Designing a nanobody against a YbaY family lipoprotein

How does a binder grip a surface where arginines crowd beside acidic residues, with hydrophobic side chains scattered over the neighboring strands and loops? That is the problem posed by this site on a YbaY family lipoprotein from Alphaproteobacteria. All structures and outcomes here are computed predictions, untested by experiment.

Target: MTMTRKTLLAGLLATGVAACIGQAQAQAQTQGPGRSGLDGGRLTGTVAYRERIALPRDAVIEISLVDVARQDAPARRIARTRIVSRGRQPPIPFVLSYPSDRSRDGYAEYAVQARIESRGQLLFITDTRNALPPGGRIDLMLVRVDR

Starting nanobody: EVQLLESGGGLVQAGDSLRLSCAASGRSISDYIMGWFRQAPGKEREFVAAISHSGGRTYYADSVKGRFTISRDNAKNTVYLQMNSLKPEDTAIYYCAALYSKLGYLSTEEDRYNYWGQGTQVTVSS

Co-folded model of the target and the binder:
């Protein structure tokens, strides 16, 4: 472990100028939709909807992390978790663990998606793009699927 | 609910072409990403092709790319699969599937598609 004056200036300038590590971490927290890759982690939060509709006991809530950078290809699933409601009602907490990921093209666009199904019927979905948050927590508001 | 009915399957010889149709009813397919899947005897169902709401984006399994073309006519509420240069390996039951989505991201994963037709048999003899 050694720090040079140049490295310390870059590191110390995290308080003012884009120091390599400190400023990169700050930039990652405010980064827009595109990235070169992803370190593994945990995403936590809740799933809810505004409709006053009871969730069936057998409802399955699926939360996914996907890379949507390529418009000419399908979204690439990075991680998924499924929760059976078992009588719980929104807001329903979730934890999604995800692995490290590296984009082959040097560009990835990570988004969080959720859906709720019951007895083969899709009930609720996320209808907007939800970027993977730098703070590791997101509360998802789903919309009812038009029947 | 959207309801899907495939047609156009049959027995053909290797090298022939065949066009499958998927007629939708109950709802307009304009709100759905549409896909074709197939299941050969003794195998798991596999992805064939998908098409976006407007038809502006398509995606194909490697095994059919260059030979199959998915298309849609939202005014006729119908999706098509043009299958050229058919091979015995293309023998399968072909299923039309619909994915309700507001975001337009295609998917090859069958568990994302909520609505399915009953399938149509395609048999390719040598």
């Amino acid at each position: 472990m050694t720090m040079t004056r140049k490295t310390l200036l870059a590191g110390l300038l995290a308080t003012g100028v884009a120091a390599c590590i400190g400023q990169a971490q700050a930039q990652a927290q405010t980064q827009g939709p595109g990235r070169s890759g992803l370190d593994g982690g945990r995403l936590t939060g809740t799933v809810a909807y505004r409709e006053r509709i009871a969730l069936p006991r057998d409802a399955v809530i699926e939360i996914s992390l996907v890379d949507v950078a390529r418009q000419d290809a399908p979204a690439r699933r990075i991680a998924r978790t499924r929760i059976v409601s078992r009588g719980r009602q929104p807001p329903i907490p979730f934890v999604l663990s995800y692995p490290s990921d590296r984009s082959r093209d040097g560009y990835a666009e990570y988004a969080v998606q959720a859906r709720i199904e019951s007895r083969g019927q899709l009930l609720f979905i996320t209808d907007t793009r939800n970027a993977l948050p730098p703070g590791g927590r997101i509360d998802l508001m789903l919309v009812r699927v038009d029947r | 609910e959207v309801q899907l009915l495939e047609s156009g399957g049959g027995l053909v010889q290797a090298g022939d072409s065949l066009r499958l149709s998927c007629a939708a009813s109950g709802r307009s397919i304009s709100d759905y990403i549409m896909g074709w899947f197939r299941q050969a005897p003794g195998k798991e169902r596999e992805f064939v092709a998908a098409i976006s709401h407007s038809g502006g984006r398509t995606y194909y399994a490697d095994s059919v790319k260059g030979r199959f073309t998915i298309s849609r006519d939202n005014a006729k509420n119908t999706v098509y699969l043009q299958m050229n240069s058919l091979k015995p390996e293309d023998t399968a039951i072909y299923y039309c599937a619909a994915l309700y989505s507001k975001l337009g991201y295609l998917s090859t994963e069958e568990d994302r598609y909520n609505y399915w037709g009953q399938g149509t048999q395609v048999t390719v003899s040598s």

Numbering is sequential along each chain, and residues belong to the binder unless identified as the target's. Each round mutates the template, the best design so far.

1. Do K102R, T108V and N114S, all in CDR3, make a better binder? Result: No, it is predicted to be about the same, so the template stays. Positions 102 and 108 still rest against target D127 and P74, respectively. S114 keeps the hydrogen bond to target R115 and trades packing against target L122 for a hydrogen bond to target E117, possibly an even exchange.

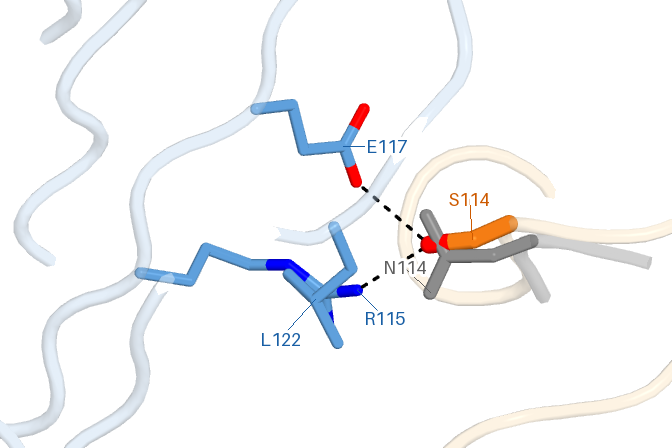
N114S beside target R115, E117 and L122, with the old side chain gray, the new one orange and target residues blue. Throughout, dashed lines are the polar contacts of just the one model drawn; only those that persist from model to model count as bonds in the text.

2. Could Y105I and R112Y in CDR3 boost affinity? Result: No, they likely reduce it, and both are dropped. I105 keeps contact with target V68 and adds target A75. Y112 removes a positive charge near target R77 and R115 and lies against that R77, while binder E109 loses its packing there. These mostly reasonable contacts leave the setback unexplained.

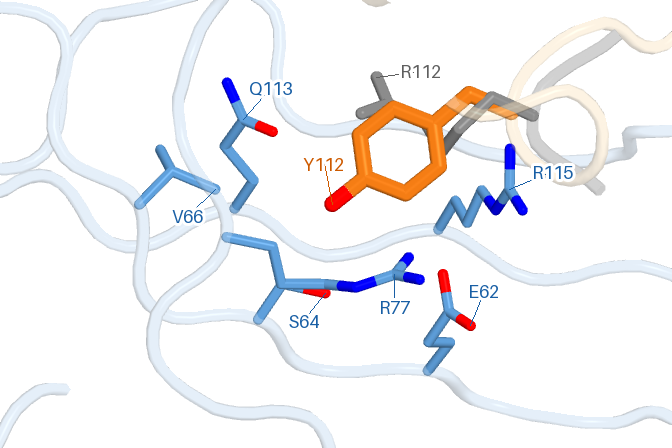
R112Y among target E62, S64, R77 and R115.

3. Would R57Y in CDR2 and S107T in CDR3 make the binder better? Result: Probably, yes, and both enter the template. R57 hydrogen-bonds to the backbone of target Q71, whereas Y57 lies against both target Q71 and D72. Position 107 only grazes target P74 either way. Broader ring packing may outweigh the CDR3 contacts lost at target P74 and R77, though neither mutation is tested alone.

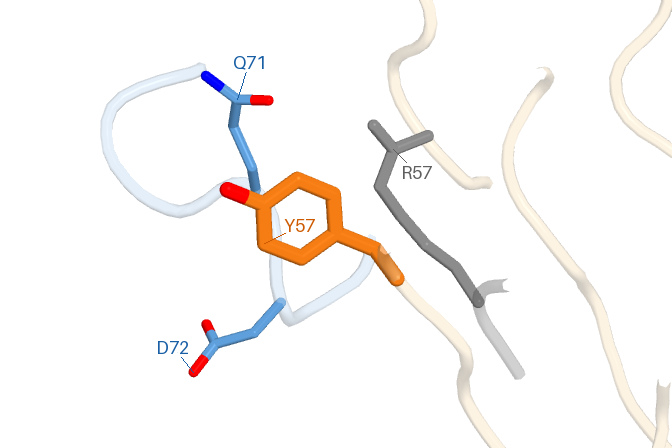
R57Y beside target Q71 and D72.

4. Any binding penalty from Y59F in CDR2? Result: None is predicted, and no bonus either, so Y59 stays. Both rings sit against target P74, suggesting that the hydroxyl matters little. Binder R112 loses a hydrogen bond to target S64 without evident cost.

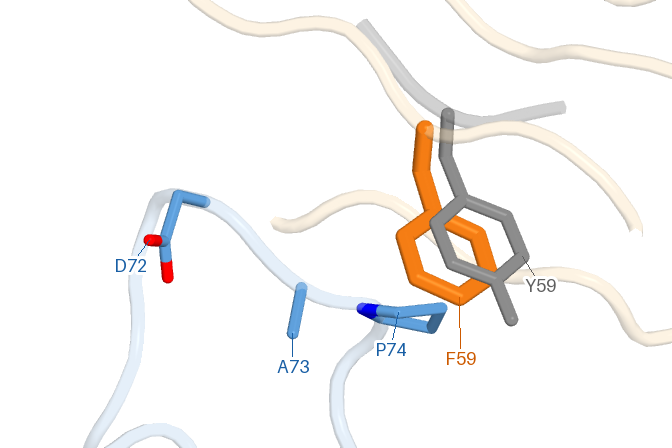
Y59F near target D72, A73 and P74.

5. Would Y32V in CDR1 and L103G in CDR3 be expected to raise or lower binding? Result: Lower it sharply, most likely, and the template stands. Y32 has no lasting target contact, while L103 nestles against target D127 and T128. The variant cannot be placed reliably. Glycine may sacrifice that packing and loosen the loop, but Y32 could also matter indirectly.

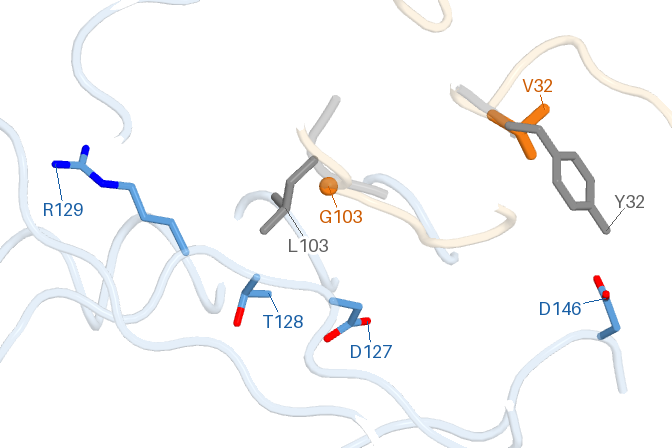
L103G and Y32V, with the variant laid onto the earlier pose, near target D127, T128, R129 and D146.

6. Do H53W in CDR2 and K102R and R112E in CDR3 improve complementarity? Result: No, predicted binding worsens greatly, and none is kept. Position 53 makes no stable contact either way, and R102 gains a salt bridge to target D127. In this template, R112 pairs with target E62 and hydrogen-bonds to target S64. E112 pairs with target R77 instead but brings negative charge beside target E62, and binder N114 loses its hydrogen bonds to target R115 and E117. Those costs may outweigh the new bridges.

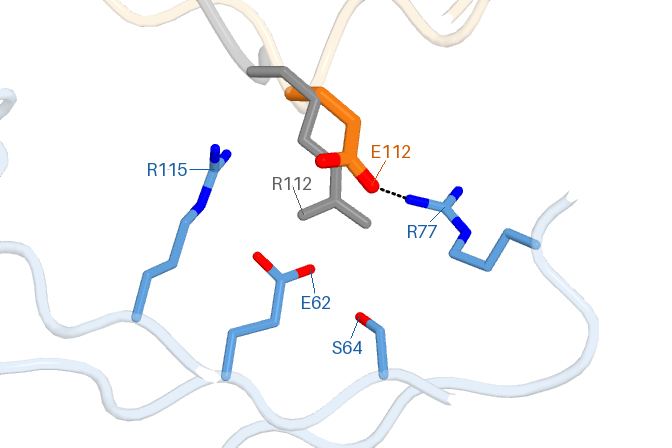
R112E among target E62, S64, R77 and R115.

7. Does L106F in CDR3 make a better binder? Result: No, predicted binding is about the same, and L106 stays. The ring adds packing along target Q71 through P74, while the main-chain hydrogen bond to target A75 persists. The extra contact brings no evident gain.

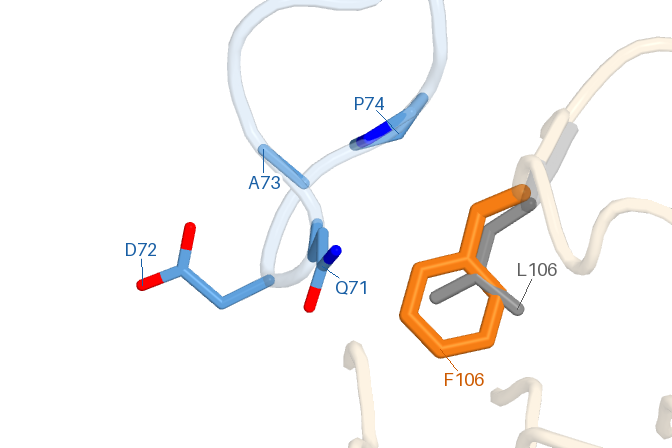
L106F along target Q71, D72, A73 and P74.

8. Could Y57G in CDR2, with L99Y and R112Y in CDR3, strengthen binding? Result: No, they likely weaken it, and the template holds. G57 gives up the packing against target Q71 and D72, and Y99, like leucine, merely brushes target R115. Y112 leans on target R77 and R115 but forfeits the bonds to target E62 and S64. The pose also shifts, making blame hard to assign.

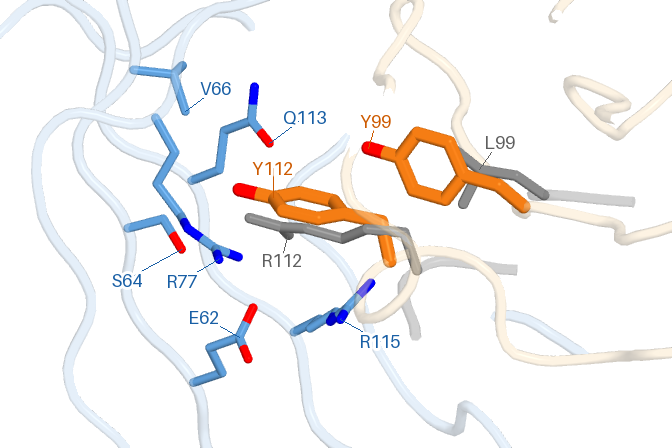
R112Y and L99Y near target E62, S64, R77, Q113 and R115.

9. Would Y57R and L99R improve the binder? Result: Probably not; it looks far worse, and both are discarded. No dependable pose emerges. The mutations remove the ring that meets target Q71 and D72 and add a positive charge where L99 skims target R115. Repulsion is plausible, though only an inference.

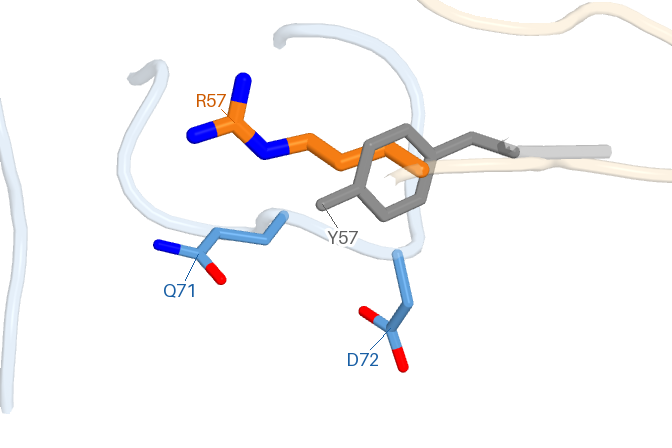
Y57R beside target Q71 and D72.

10. Any binding penalty from L99D? Result: None; it is a predicted bonus, and D99 joins the template. Where leucine hardly reaches target R115, aspartate forms a salt bridge, and binder R112 now packs against the same arginine. This single mutation earns the credit, probably by supplying a complementary charge.

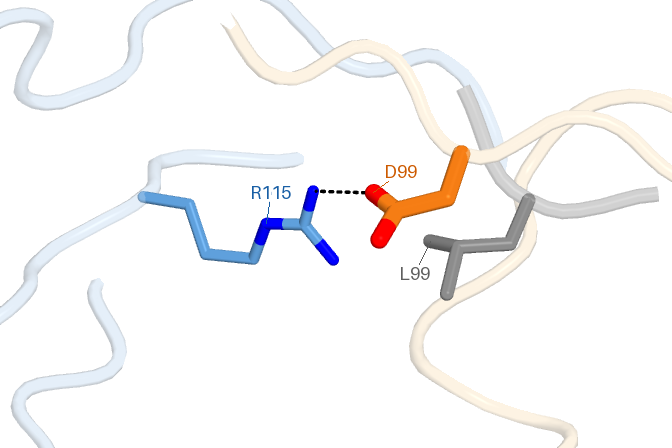
L99D beside target R115.

11. Should we expect G56M and Y59F in CDR2, with L106V in CDR3, to raise or lower binding? Result: Lower it, most likely, so the template is unchanged. Position 56 finds no steady partner, F59 adds target D72 to its contacts with target A73 and P74, and V106 retains the backbone bond to target A75. Other CDR3 contacts are gained too, so the contacts do not explain the decline.

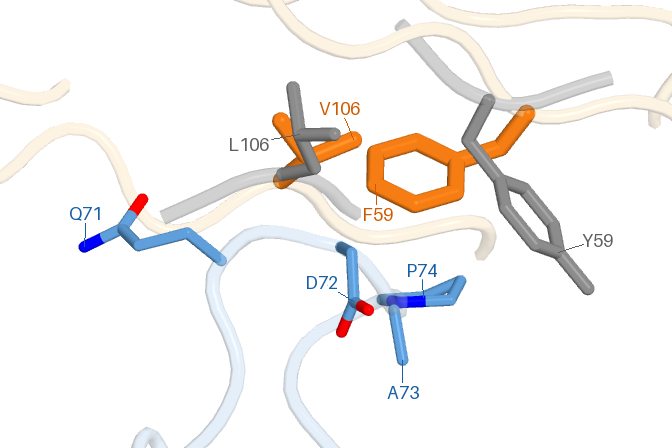
Y59F and L106V along target Q71, D72, A73 and P74.

12. Do D99E and Y105D in CDR3 improve the fit? Result: No, modelled binding worsens, and neither is kept. E99 loses the salt bridge to target R115, suggesting that side-chain length matters as well as charge. D105 still touches target V68 but replaces tyrosine's packing and hydrogen bond at target R129 with a salt bridge. Either mutation could be responsible.

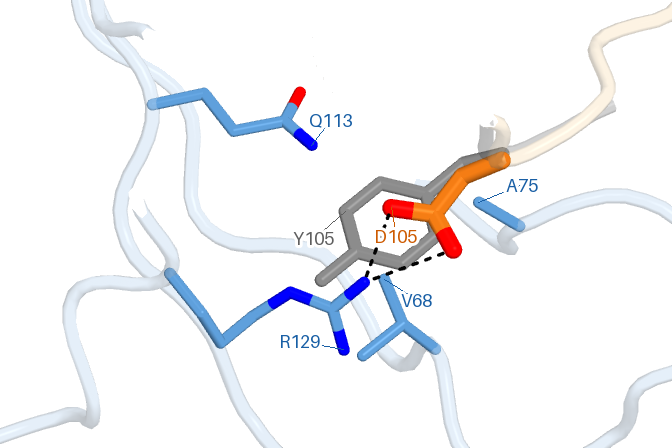
Y105D among target V68, A75, Q113 and R129.

13. Do Y59W in CDR2 and E110R in CDR3 make a better binder? Result: No, the prediction is much the same, and the template stays. Tryptophan covers target A73 and P74 as tyrosine does. Position 110 has no persistent target contact with either charge, which may be why the reversal is tolerated.

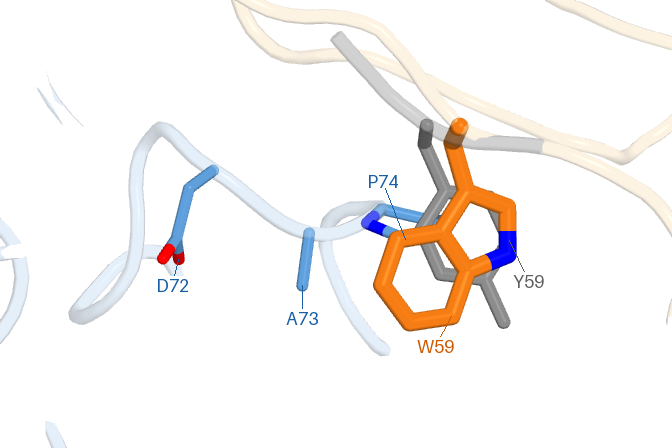
Y59W near target D72, A73 and P74.

14. Could K102H in CDR3 boost affinity? Result: No, it likely reduces it, so K102 remains. Both side chains lie against target D127. Histidine is shorter and mostly neutral, so it may suit this acidic neighbor less well than lysine or arginine.

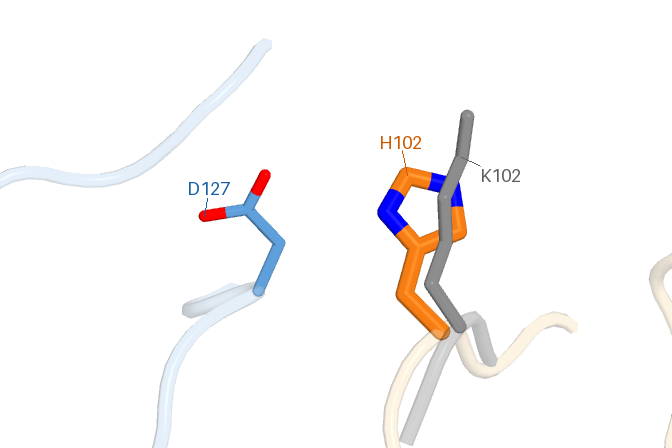
K102H beside target D127, with the old binder laid onto the new pose.

15. Would M34V in CDR1, with H53L and G55L in CDR2, make the binder better? Result: Probably, yes, and all three are carried forward. Positions 34 and 53 still lack steady target contacts, but L55 now meets target Q71, and binder L106 settles against target D72 and A73. This packing may outweigh the loss of Y57's hydrogen bond to target Q71 and K102's contact with target D127, although no mutation can be credited individually.

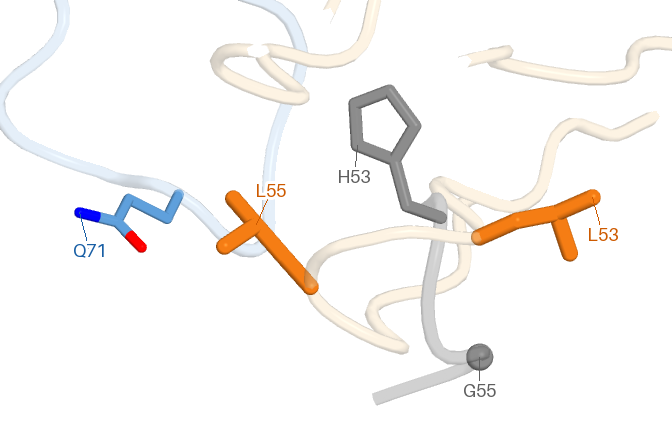
G55L and H53L with target Q71, the old binder laid onto the new pose.

The best design comes from round 15 and carries M34V, H53L, G55L, R57Y, L99D and S107T. It is predicted to bind far better than the starting nanobody, with a confidently modelled interface.

Final nanobody: EVQLLESGGGLVQAGDSLRLSCAASGRSISDYIVGWFRQAPGKEREFVAAISLSLGYTYYADSVKGRFTISRDNAKNTVYLQMNSLKPEDTAIYYCAADYSKLGYLTTEEDRYNYWGQGTQVTVSS

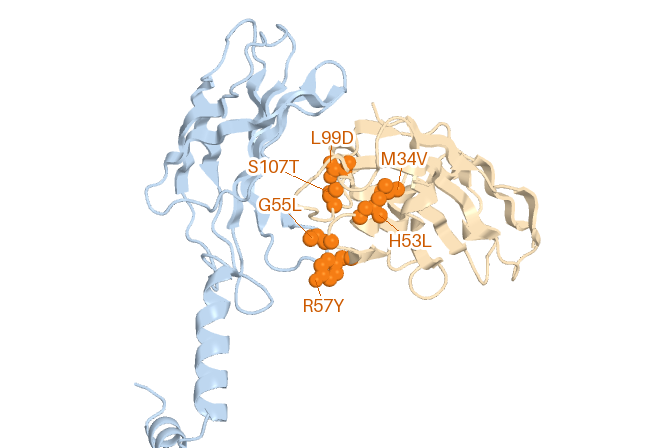
The whole final complex, with the target pale blue, the binder pale orange and side chains that differ from the start as orange spheres.

So what does this target want? Along its strands, the predictions favor precisely placed charges: a short acid at 99 for target R115, and arginine at 112 for target E62, despite the positive charges nearby. Binder E109 pairs with target R77, D111 pairs with target R80 and R82, and N114 hydrogen-bonds to target R115 and E117.

Along the target's Q71 to A75 loop, the predictions favor packing from leucine at 55, tyrosine at 57 and an aromatic ring at 59, alongside the backbone bond from 106. Binder Y100 covers target L122, I125 and V145, L103 covers target D127 and T128, and Y105 covers target V68.

They disfavor histidine at 102 and, on the evidence of combined mutations only, glycine at 57 or 103, arginine or glutamate at 99, and replacing Y105 or R112. Extra bulk at 59 or 106 offers no predicted advantage.